# Shaping a minibinder for slr1764

Let's begin with a proline. It sits in a loop just beyond a short strand, near the N terminus of our target, the uncharacterized Synechocystis protein slr1764. Its ring stiffens the backbone and offers a small nonpolar surface between charged neighbors.

Here is the target: MLSLEKGQSLSLTKPDGSSIQKVRVGLSWDVASIGSNVDLDLFVVHKESKKVAFFNDKTAISGIKLSDDNLTGEGEGDDEFTELDATKTDDGDYYICVNIYDAKSRKQAFNLVNNAKATIYNNETNTALASYSITEDGGQNTGIIVAKLKDVGGSYEFTALGEYIVGDINEIAQVVFRK

And here is our starting minibinder, 78 residues long: SEENRRIRREAEEIFEREGEEAAYRYLKEHGVLPFAVATIRLERGRVRIFVFFANFPGLMLEFEFTEEELRRVWEENR

The predicted pose of the binder on its target:
């Protein structure tokens, strides 16, 4: 499995140069604080359409499916994941983001989160291709823009971002829209 | 399968002795074909390529080319 560093981009293709059309981005992390109730929510923002797929609207973006069920209870690995199907996604930039649920009220921040890692899979074969380990301390930030998947003609380019940010889902989405 | 594990061990031994091109040829000769390619762009027009094999989890061969060399390799190995 290939290890990516912040800022690196990865193009994923089949051997003949054609696209891998179905990918999955899985996220895993550890919570450092014993007894803390830190709830991390994965969401996806499509910059060009200004659509956000999140736990209350998981079908908001064509071709995007978010996990939130018992899948993590079997086959242990990723805490949450999102699937992208290039045959159904529009062109453009899909930002894979995480925020801490209710962070302000709970006085929680990413300094409570350790060993965060994003893994990109070929979802056609369920094989892990690359990972990006987020090694920077999250400090007092409440969200992170983990990675971007750029859809170019039904093909994805993955970019490791690791951009910490203060904000909830709506505020982080606004940052993405301005990019 | 037992045959796949033998082929993998032999390919890894060939890689250690002769490098990734020899290992790739060995795999191809035994009907083990890649299913995915990951490409990272480097500085000065170079690319680093990682080749994955579906029935061989964790097996990844790494090559480095110029962009022109890669285009030529893809055209020749379609």
């Amino acid at each position: 499995m290939l290890s990516l560093e912040k800022g690196q981009s990865l193009s994923l293709t089949k051997p003949d140069g054609s696209s891998i059309q179905k990918v999955r981005v899985g996220l895993s992390w550890d919570v450092a604080s014993i007894g803390s109730n830190v709830d991390l929510d994965l969401f996806v923002v499509h910059k060009e359409s200004k659509k956000v797929a999140f736990f209350n609207d998981k079908t908001a973006i064509s071709g995007i499916k978010l996990s939130d069920d018992n899948l993590t209870g079997e086959g242990e690995g990723d805490d949450e994941f999102t699937e992208l199907d290039a045959t159904k996604t529009d062109d453009g930039d899909y930002y894979i983001c995480v925020n801490i649920y209710d962070a302000k009220s709970r006085k929680q921040a990413f300094n409570l989160v350790n060993n965060a890692k994003a893994t990109i899979y070929n979802n056609e074969t369920n094989t892990a291709l690359a990972s990006y380990s987020i090694t920077e301390d999250g400090g007092q930030n409440t969200g992170i823009i983990v990675a971007k998947l750029k859809d170019v003609g039904g093909s994805y380019e993955f970019t490791a971002l690791g951009e910490y940010i203060v904000g909830d889902i709506n505020e982080i989405a606004q940052v993405v829209f301005r990019k | 399968s037992e045959e796949n594990r033998r082929i993998r061990r032999e390919a890894e031994e060939i890689f250690e002795r002769e490098g990734e091109e020899a290992a790739y040829r060995y795999l191809k000769e035994h009907g083990v074909l890649p299913f995915a390619v990951a490409t990272i762009r480097l500085e000065r027009g170079r690319v680093r390529i990682f080749v994955f094999f579906a029935n061989f989890p964790g097996l990844m061969l790494e090559f480095e080319f110029t962009e022109e060399e890669l285009r030529r390799v893809w055209e020749e190995n379609r």

Every structure and every effect on binding here is computed rather than measured. The starting design has no reliably predicted position on the target. We compare each mutant with the best binder so far, which we call the working design.

## F50L

We shrink F50, on the binder's second strand, to leucine, with no trustworthy contacts to go on. The mutant is an equally poor predicted binder. It still has no settled position, and we keep F50.

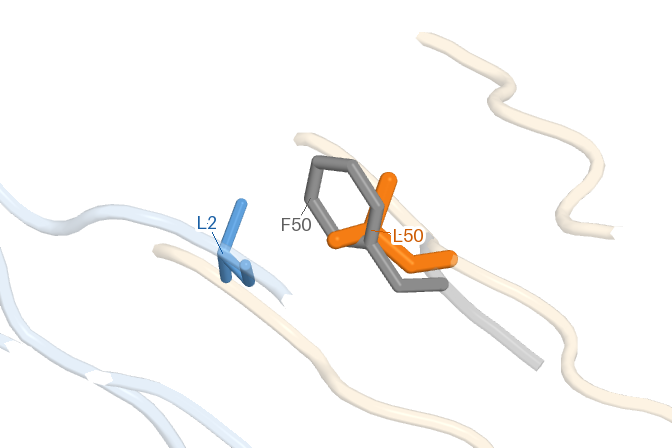
F50L near target L2, with the old side chain gray, the new one orange and the target's residues blue. Dashes in these pictures mark polar contacts in a single prediction; some don't hold up in repeat predictions, and the text doesn't count them.

## W74R

W74, on the binder's third helix, has no assignable partner and becomes arginine. Computed binding goes up slightly. The placement remains uncertain, so contacts cannot tell us why, but R74 enters the working design.

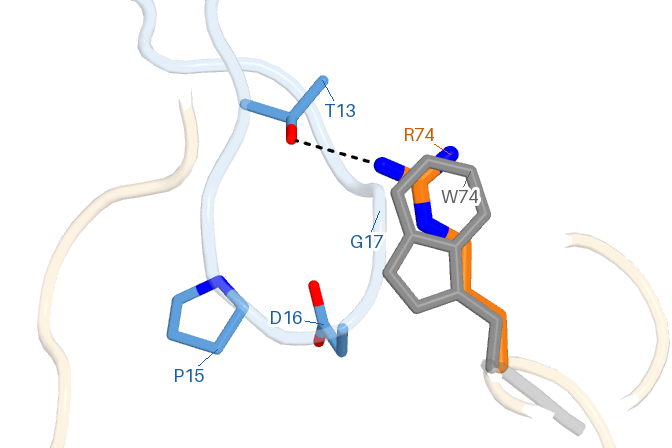
W74R with target T13, P15, D16 and G17.

## F35D

On the binder's first strand, F35, also without dependable contacts, becomes aspartate. This is a far better predicted binder, and we carry it forward. A defined complex appears, with D35 hydrogen bonding to target N122, T125 and T127 and resting against T125. The carboxylate plausibly anchors the binder at this polar patch.

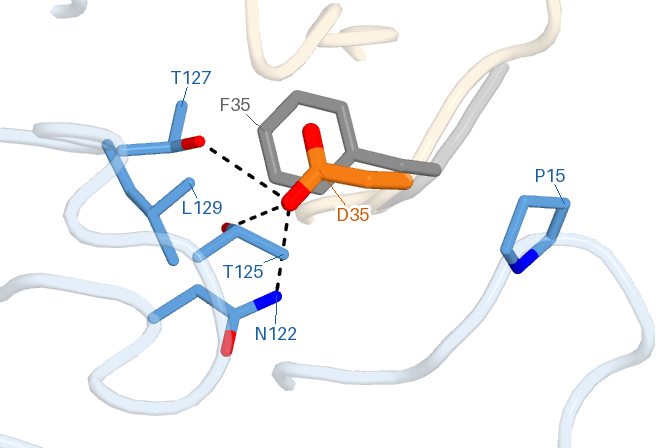
F35D with target N122, T125, T127 and L129.

## A54E

Binder A54, a second-strand residue lying against target T125, becomes glutamate. The replacement is computed to be unfavorable, so alanine stays. E54 still touches T125, and binder F52 gains target L2. Perhaps a longer acid is poorly accommodated at a patch already occupied by binder D35.

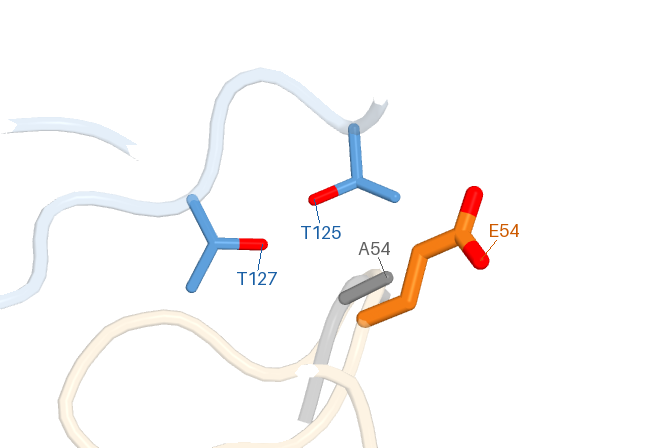
A54E beside target T125 and T127.

## F52Y

Now we add a hydroxyl to F52, which contacts target L129 from the same strand. Computed binding hardly moves, and we retain phenylalanine. The tyrosine touches target T127 and L129 and hydrogen bonds to the L129 backbone, while binder A36 loses L129. Gain and loss may cancel.

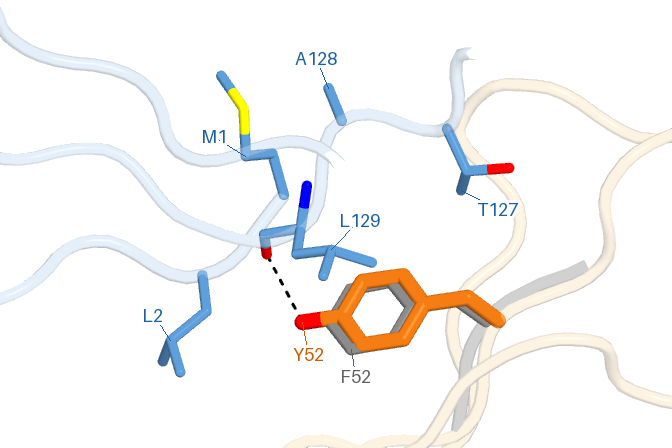
F52Y with target L2, T127, A128 and L129.

## K28R, T39I, F50Y and P57S

These replacements come together. Binder T39 pairs its backbone with target S11, and F50 touches target L2; K28, in the second helix, and P57, in a loop, have no lasting partner. The mutant is a slightly poorer predicted binder and is set aside. I39 and Y50 preserve those contacts, binder R74 gains a hydrogen bond to the target P15 backbone, and binder M60 loses L2. We cannot blame any one change.

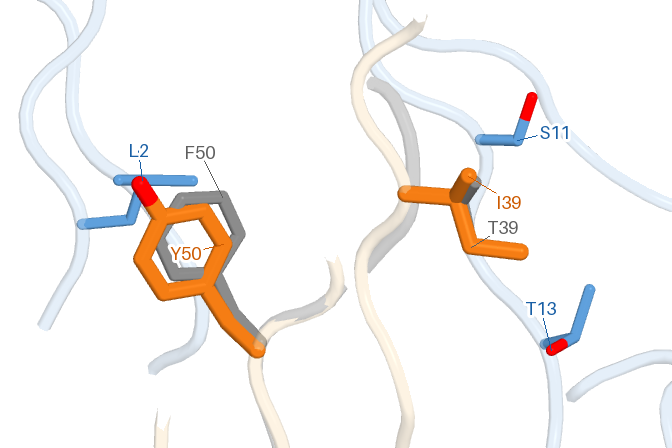
T39I and F50Y with target L2, S11 and T13.

## D35F, T39I, L42D and E64P

Here D35, hydrogen bonded to target N122, T125 and T127, returns to phenylalanine, and T39, paired with target S11, becomes isoleucine. L42D and E64P alter first- and third-strand positions without persistent target contacts. Computed binding goes up sharply, and all four enter the working design.

F35 now lies against target T127 and L129, I39 keeps the backbone pairing, D42 grazes target Q8, and P64 stays out of contact. Binder I40 settles onto target L2, L4 and Q8, although some packing elsewhere is lost. A better seating of the first strand may explain the gain, but this mutant alone cannot divide the credit.

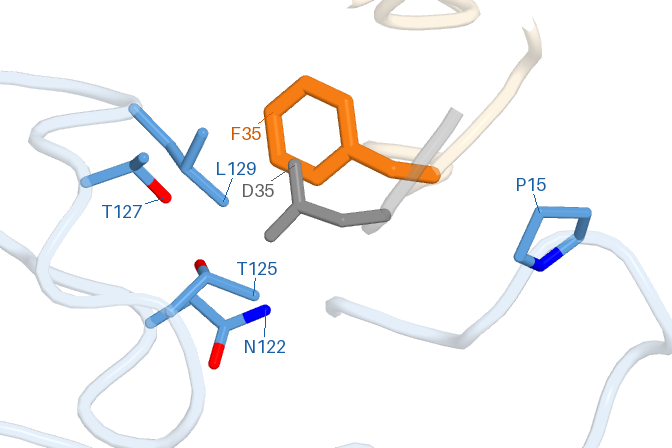
D35F with target N122, T125, T127 and L129.

## A38F

A38, midway along the binder's first strand, only brushes target L2, L10, S11 and L12. With phenylalanine there, we get a far poorer predicted binder, and keep alanine. The complex loses its defined arrangement. Probably the ring has no room where the two strands meet, so light contact need not mean spare space.

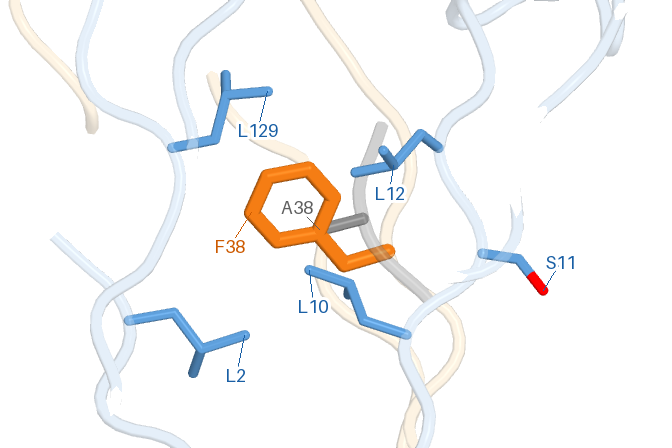
A38F among target L2, L10, S11, L12 and L129.

## R74T

Threonine replaces binder R74, which by now hydrogen bonds to target T13 and the backbone of K14 and P15, and lies along D16 and G17. Computed binding goes down steeply, so arginine stays. T74 retains only P15, through packing and a backbone hydrogen bond. It seems too short to span the loop.

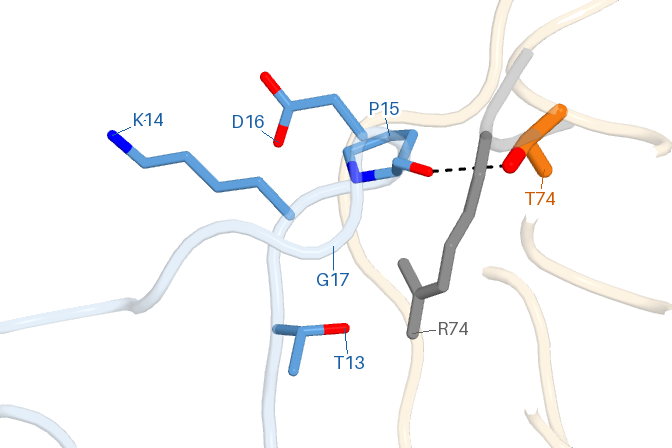
R74T beside target residues T13 through G17.

## P34W, V37N, A38H and F50Y

In this group, binder P34 touches target P15, V37 pairs its backbone with target T13, A38 skims the target strand, and F50 meets target L2. Replacing them together is computed to be highly unfavorable, and none is kept. No reliable placement survives. Crowding by H38 would fit what we saw with A38F, though the other changes may contribute.

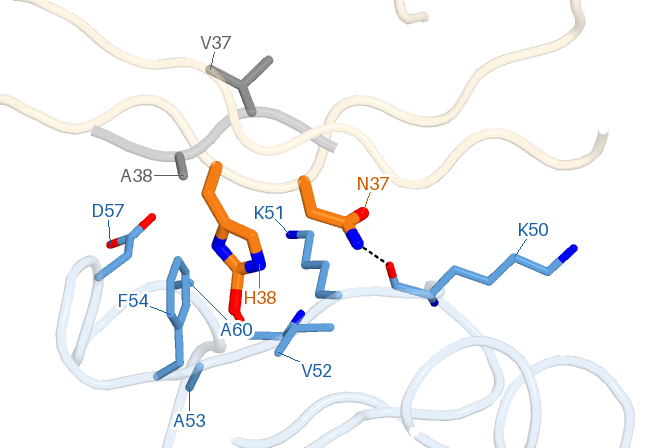
A38H and V37N, with the old binder laid onto the new pose, near target K50 through F54, D57 and A60.

## N77R

N77 rests on target P15 from the binder's third helix, and becomes arginine. The result is a far poorer predicted binder, which we discard. R77 still touches P15, but binder R74 loses its hydrogen bond to the target K14 backbone and its contact with G17. A second long, positive side chain may disturb its neighbor.

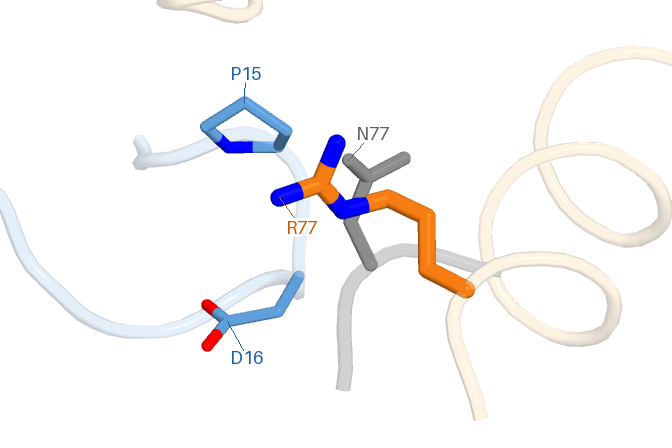
N77R with target P15 and D16.

## I39T

What if binder I39, paired through its backbone with target S11, reverts to threonine? Computed binding is essentially unchanged, and I39 stays. The pairing persists, and binder R41 gains a salt bridge to target E157. So T39I probably contributed little to the earlier jump.

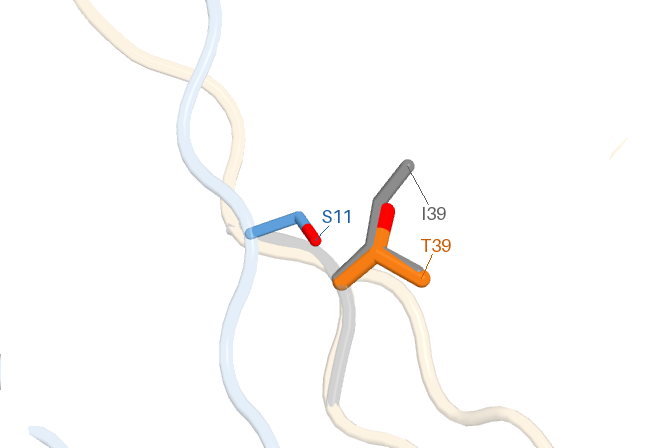
I39T opposite target S11.

## F35V, A36S, I40Y and E43Y

This set runs along the binder's first strand into the following loop. F35 covers target T127 and L129, A36 lightly meets target T13, P15, I20 and L129, I40 sits on target L2, L4 and Q8, and E43 touches target G7. Computed binding goes down a long way, and the working design stands. The mutant has no dependable position. Lost nonpolar surface at 35 or crowding at 40 could be responsible, but neither is tested alone.

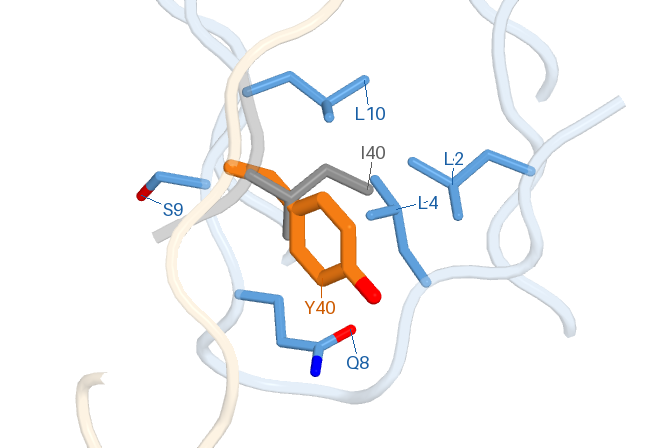
I40Y with target L2, L4, Q8, S9 and L10.

## R74S

Binder R74, which reaches from target T13 to G17, now becomes serine. The replacement is computed to be strongly unfavorable, and we leave it behind. S74 keeps just a hydrogen bond to the target P15 backbone and contact with D16. As with threonine, a small hydroxyl apparently cannot match arginine's reach and its several hydrogen bond donors.

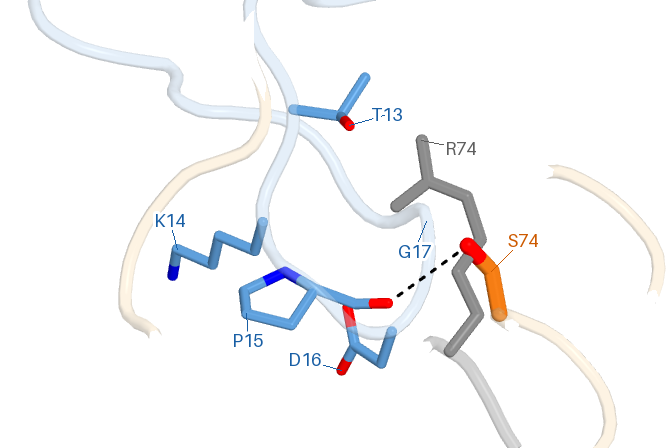
R74S beside target residues T13 through G17.

## I39M

Methionine takes the place of binder I39, the backbone partner of target S11. The mutant is neither a better nor a poorer predicted binder, so isoleucine remains. M39 pairs in the same way, and binder R41 again reaches target E157. Side-chain branching seems unnecessary here.

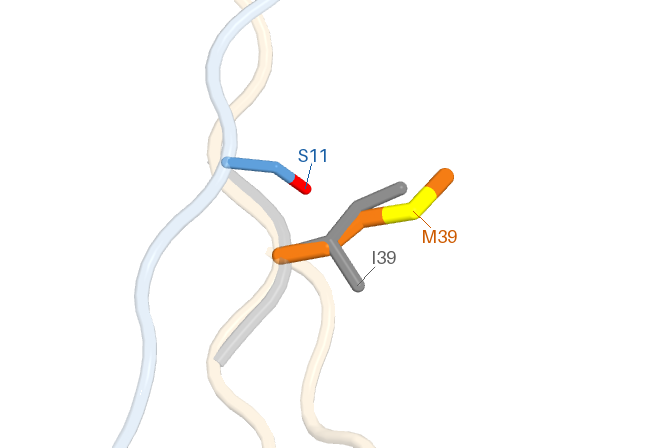
I39M opposite target S11.

## P34M

P34 begins the binder's first strand, against target P15, and becomes methionine. Computed binding goes down, so we hold on to proline. M34 still meets P15, but binder F35 and M60 lose target T127, and binder F56 loses target T125. Despite new contacts elsewhere, the flexible residue may position the sheet less well than proline's ring.

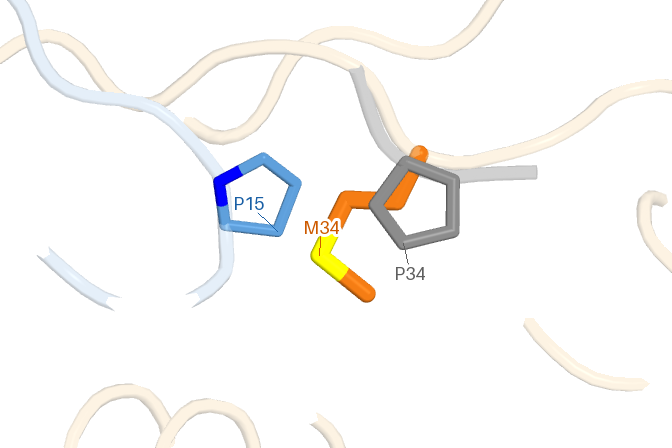
P34M against target P15.

## F52H

Binder F52, now touching target L2 and L129, becomes histidine. The replacement is computed to be about neutral and is not adopted. H52 reaches both leucines. Taken with the earlier tyrosine, this suggests that various flat rings can serve here.

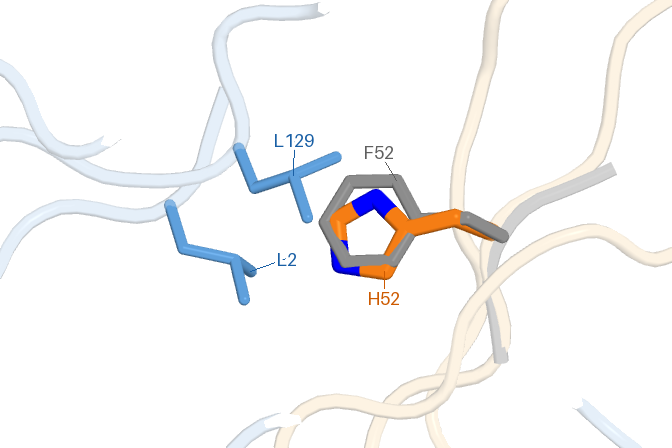
F52H with target L2 and L129.

## R78K

At the binder's C terminus, R78 makes glancing contact with target D16 and becomes lysine. Computed binding holds steady, and we keep arginine. K78 is just as marginal a contact, and preserving the charge at the rim probably changes little.

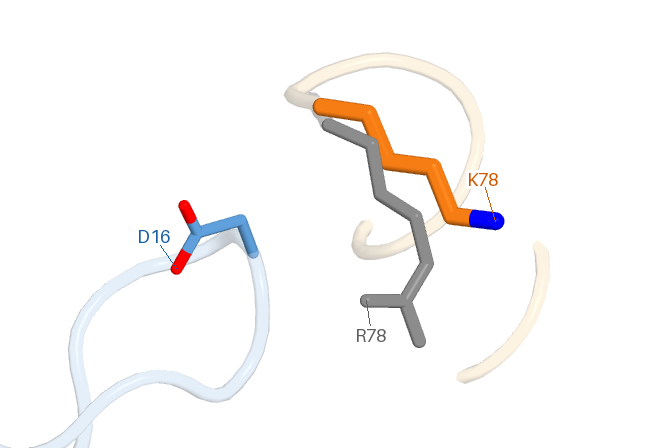
R78K near target D16.

## I39N

Binder I39, across from target S11, becomes the polar asparagine. We get a comparable predicted binder, and the working design stays. The backbone pairing holds, and the salt bridge from binder R41 to target E157 appears again without evident benefit. This position seems to work through its main chain.

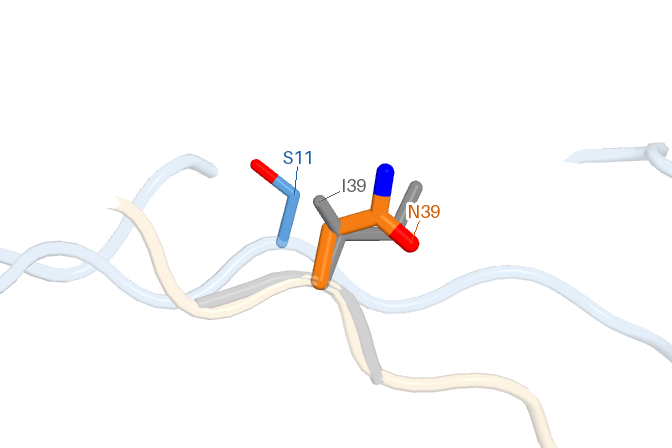
I39N opposite target S11.

## What this target asks of a binder

The best design overall carries T39I, L42D, E64P and W74R, with position 35 back at phenylalanine. It is a far better predicted binder than the start, with a confidently modelled interface.

Here is its sequence: SEENRRIRREAEEIFEREGEEAAYRYLKEHGVLPFAVAIIRDERGRVRIFVFFANFPGLMLEFPFTEEELRRVREENR

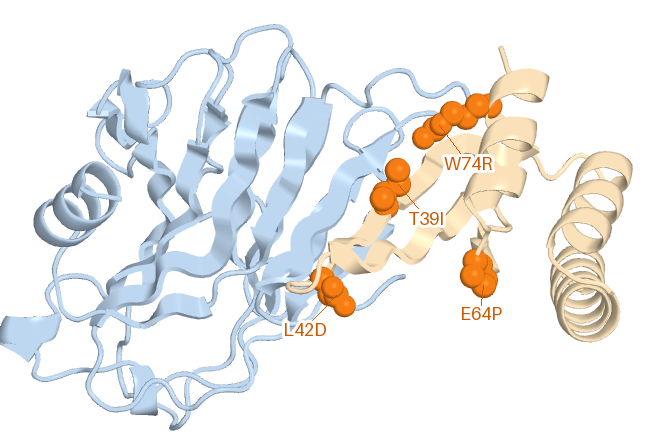
The whole final complex, with the target pale blue, the binder pale orange and side chains that differ from the start as orange spheres.

So what do the predictions favor? First, a strand laid alongside the target's own, with the backbones of binder V37, I39 and R41 paired to target T13, S11 and S9. Position 39 accepts isoleucine, threonine, methionine or asparagine, whereas 38 appears to need a small side chain.

Second, they favor largely nonpolar packing beside that strand: binder I40 and F50 on target L2, a ring at 52 between target L2 and L129, and F35, F56 and M60 around target T127. Position 35 depends on context, since aspartate helps an earlier design. D42 and P64 are worth retaining too. The I39T mutant differs from the poorly placed W74R design only at those positions, so one or both apparently help, in a way their contacts do not explain.

Third, they favor a long hydrogen bond donor, arginine, at binder position 74, stretched along the target's proline loop, with binder P34 and N77 against target P15. They argue against bulk at binder position 38, glutamate at 54, methionine at 34, a short side chain at 74 and a second arginine at 77.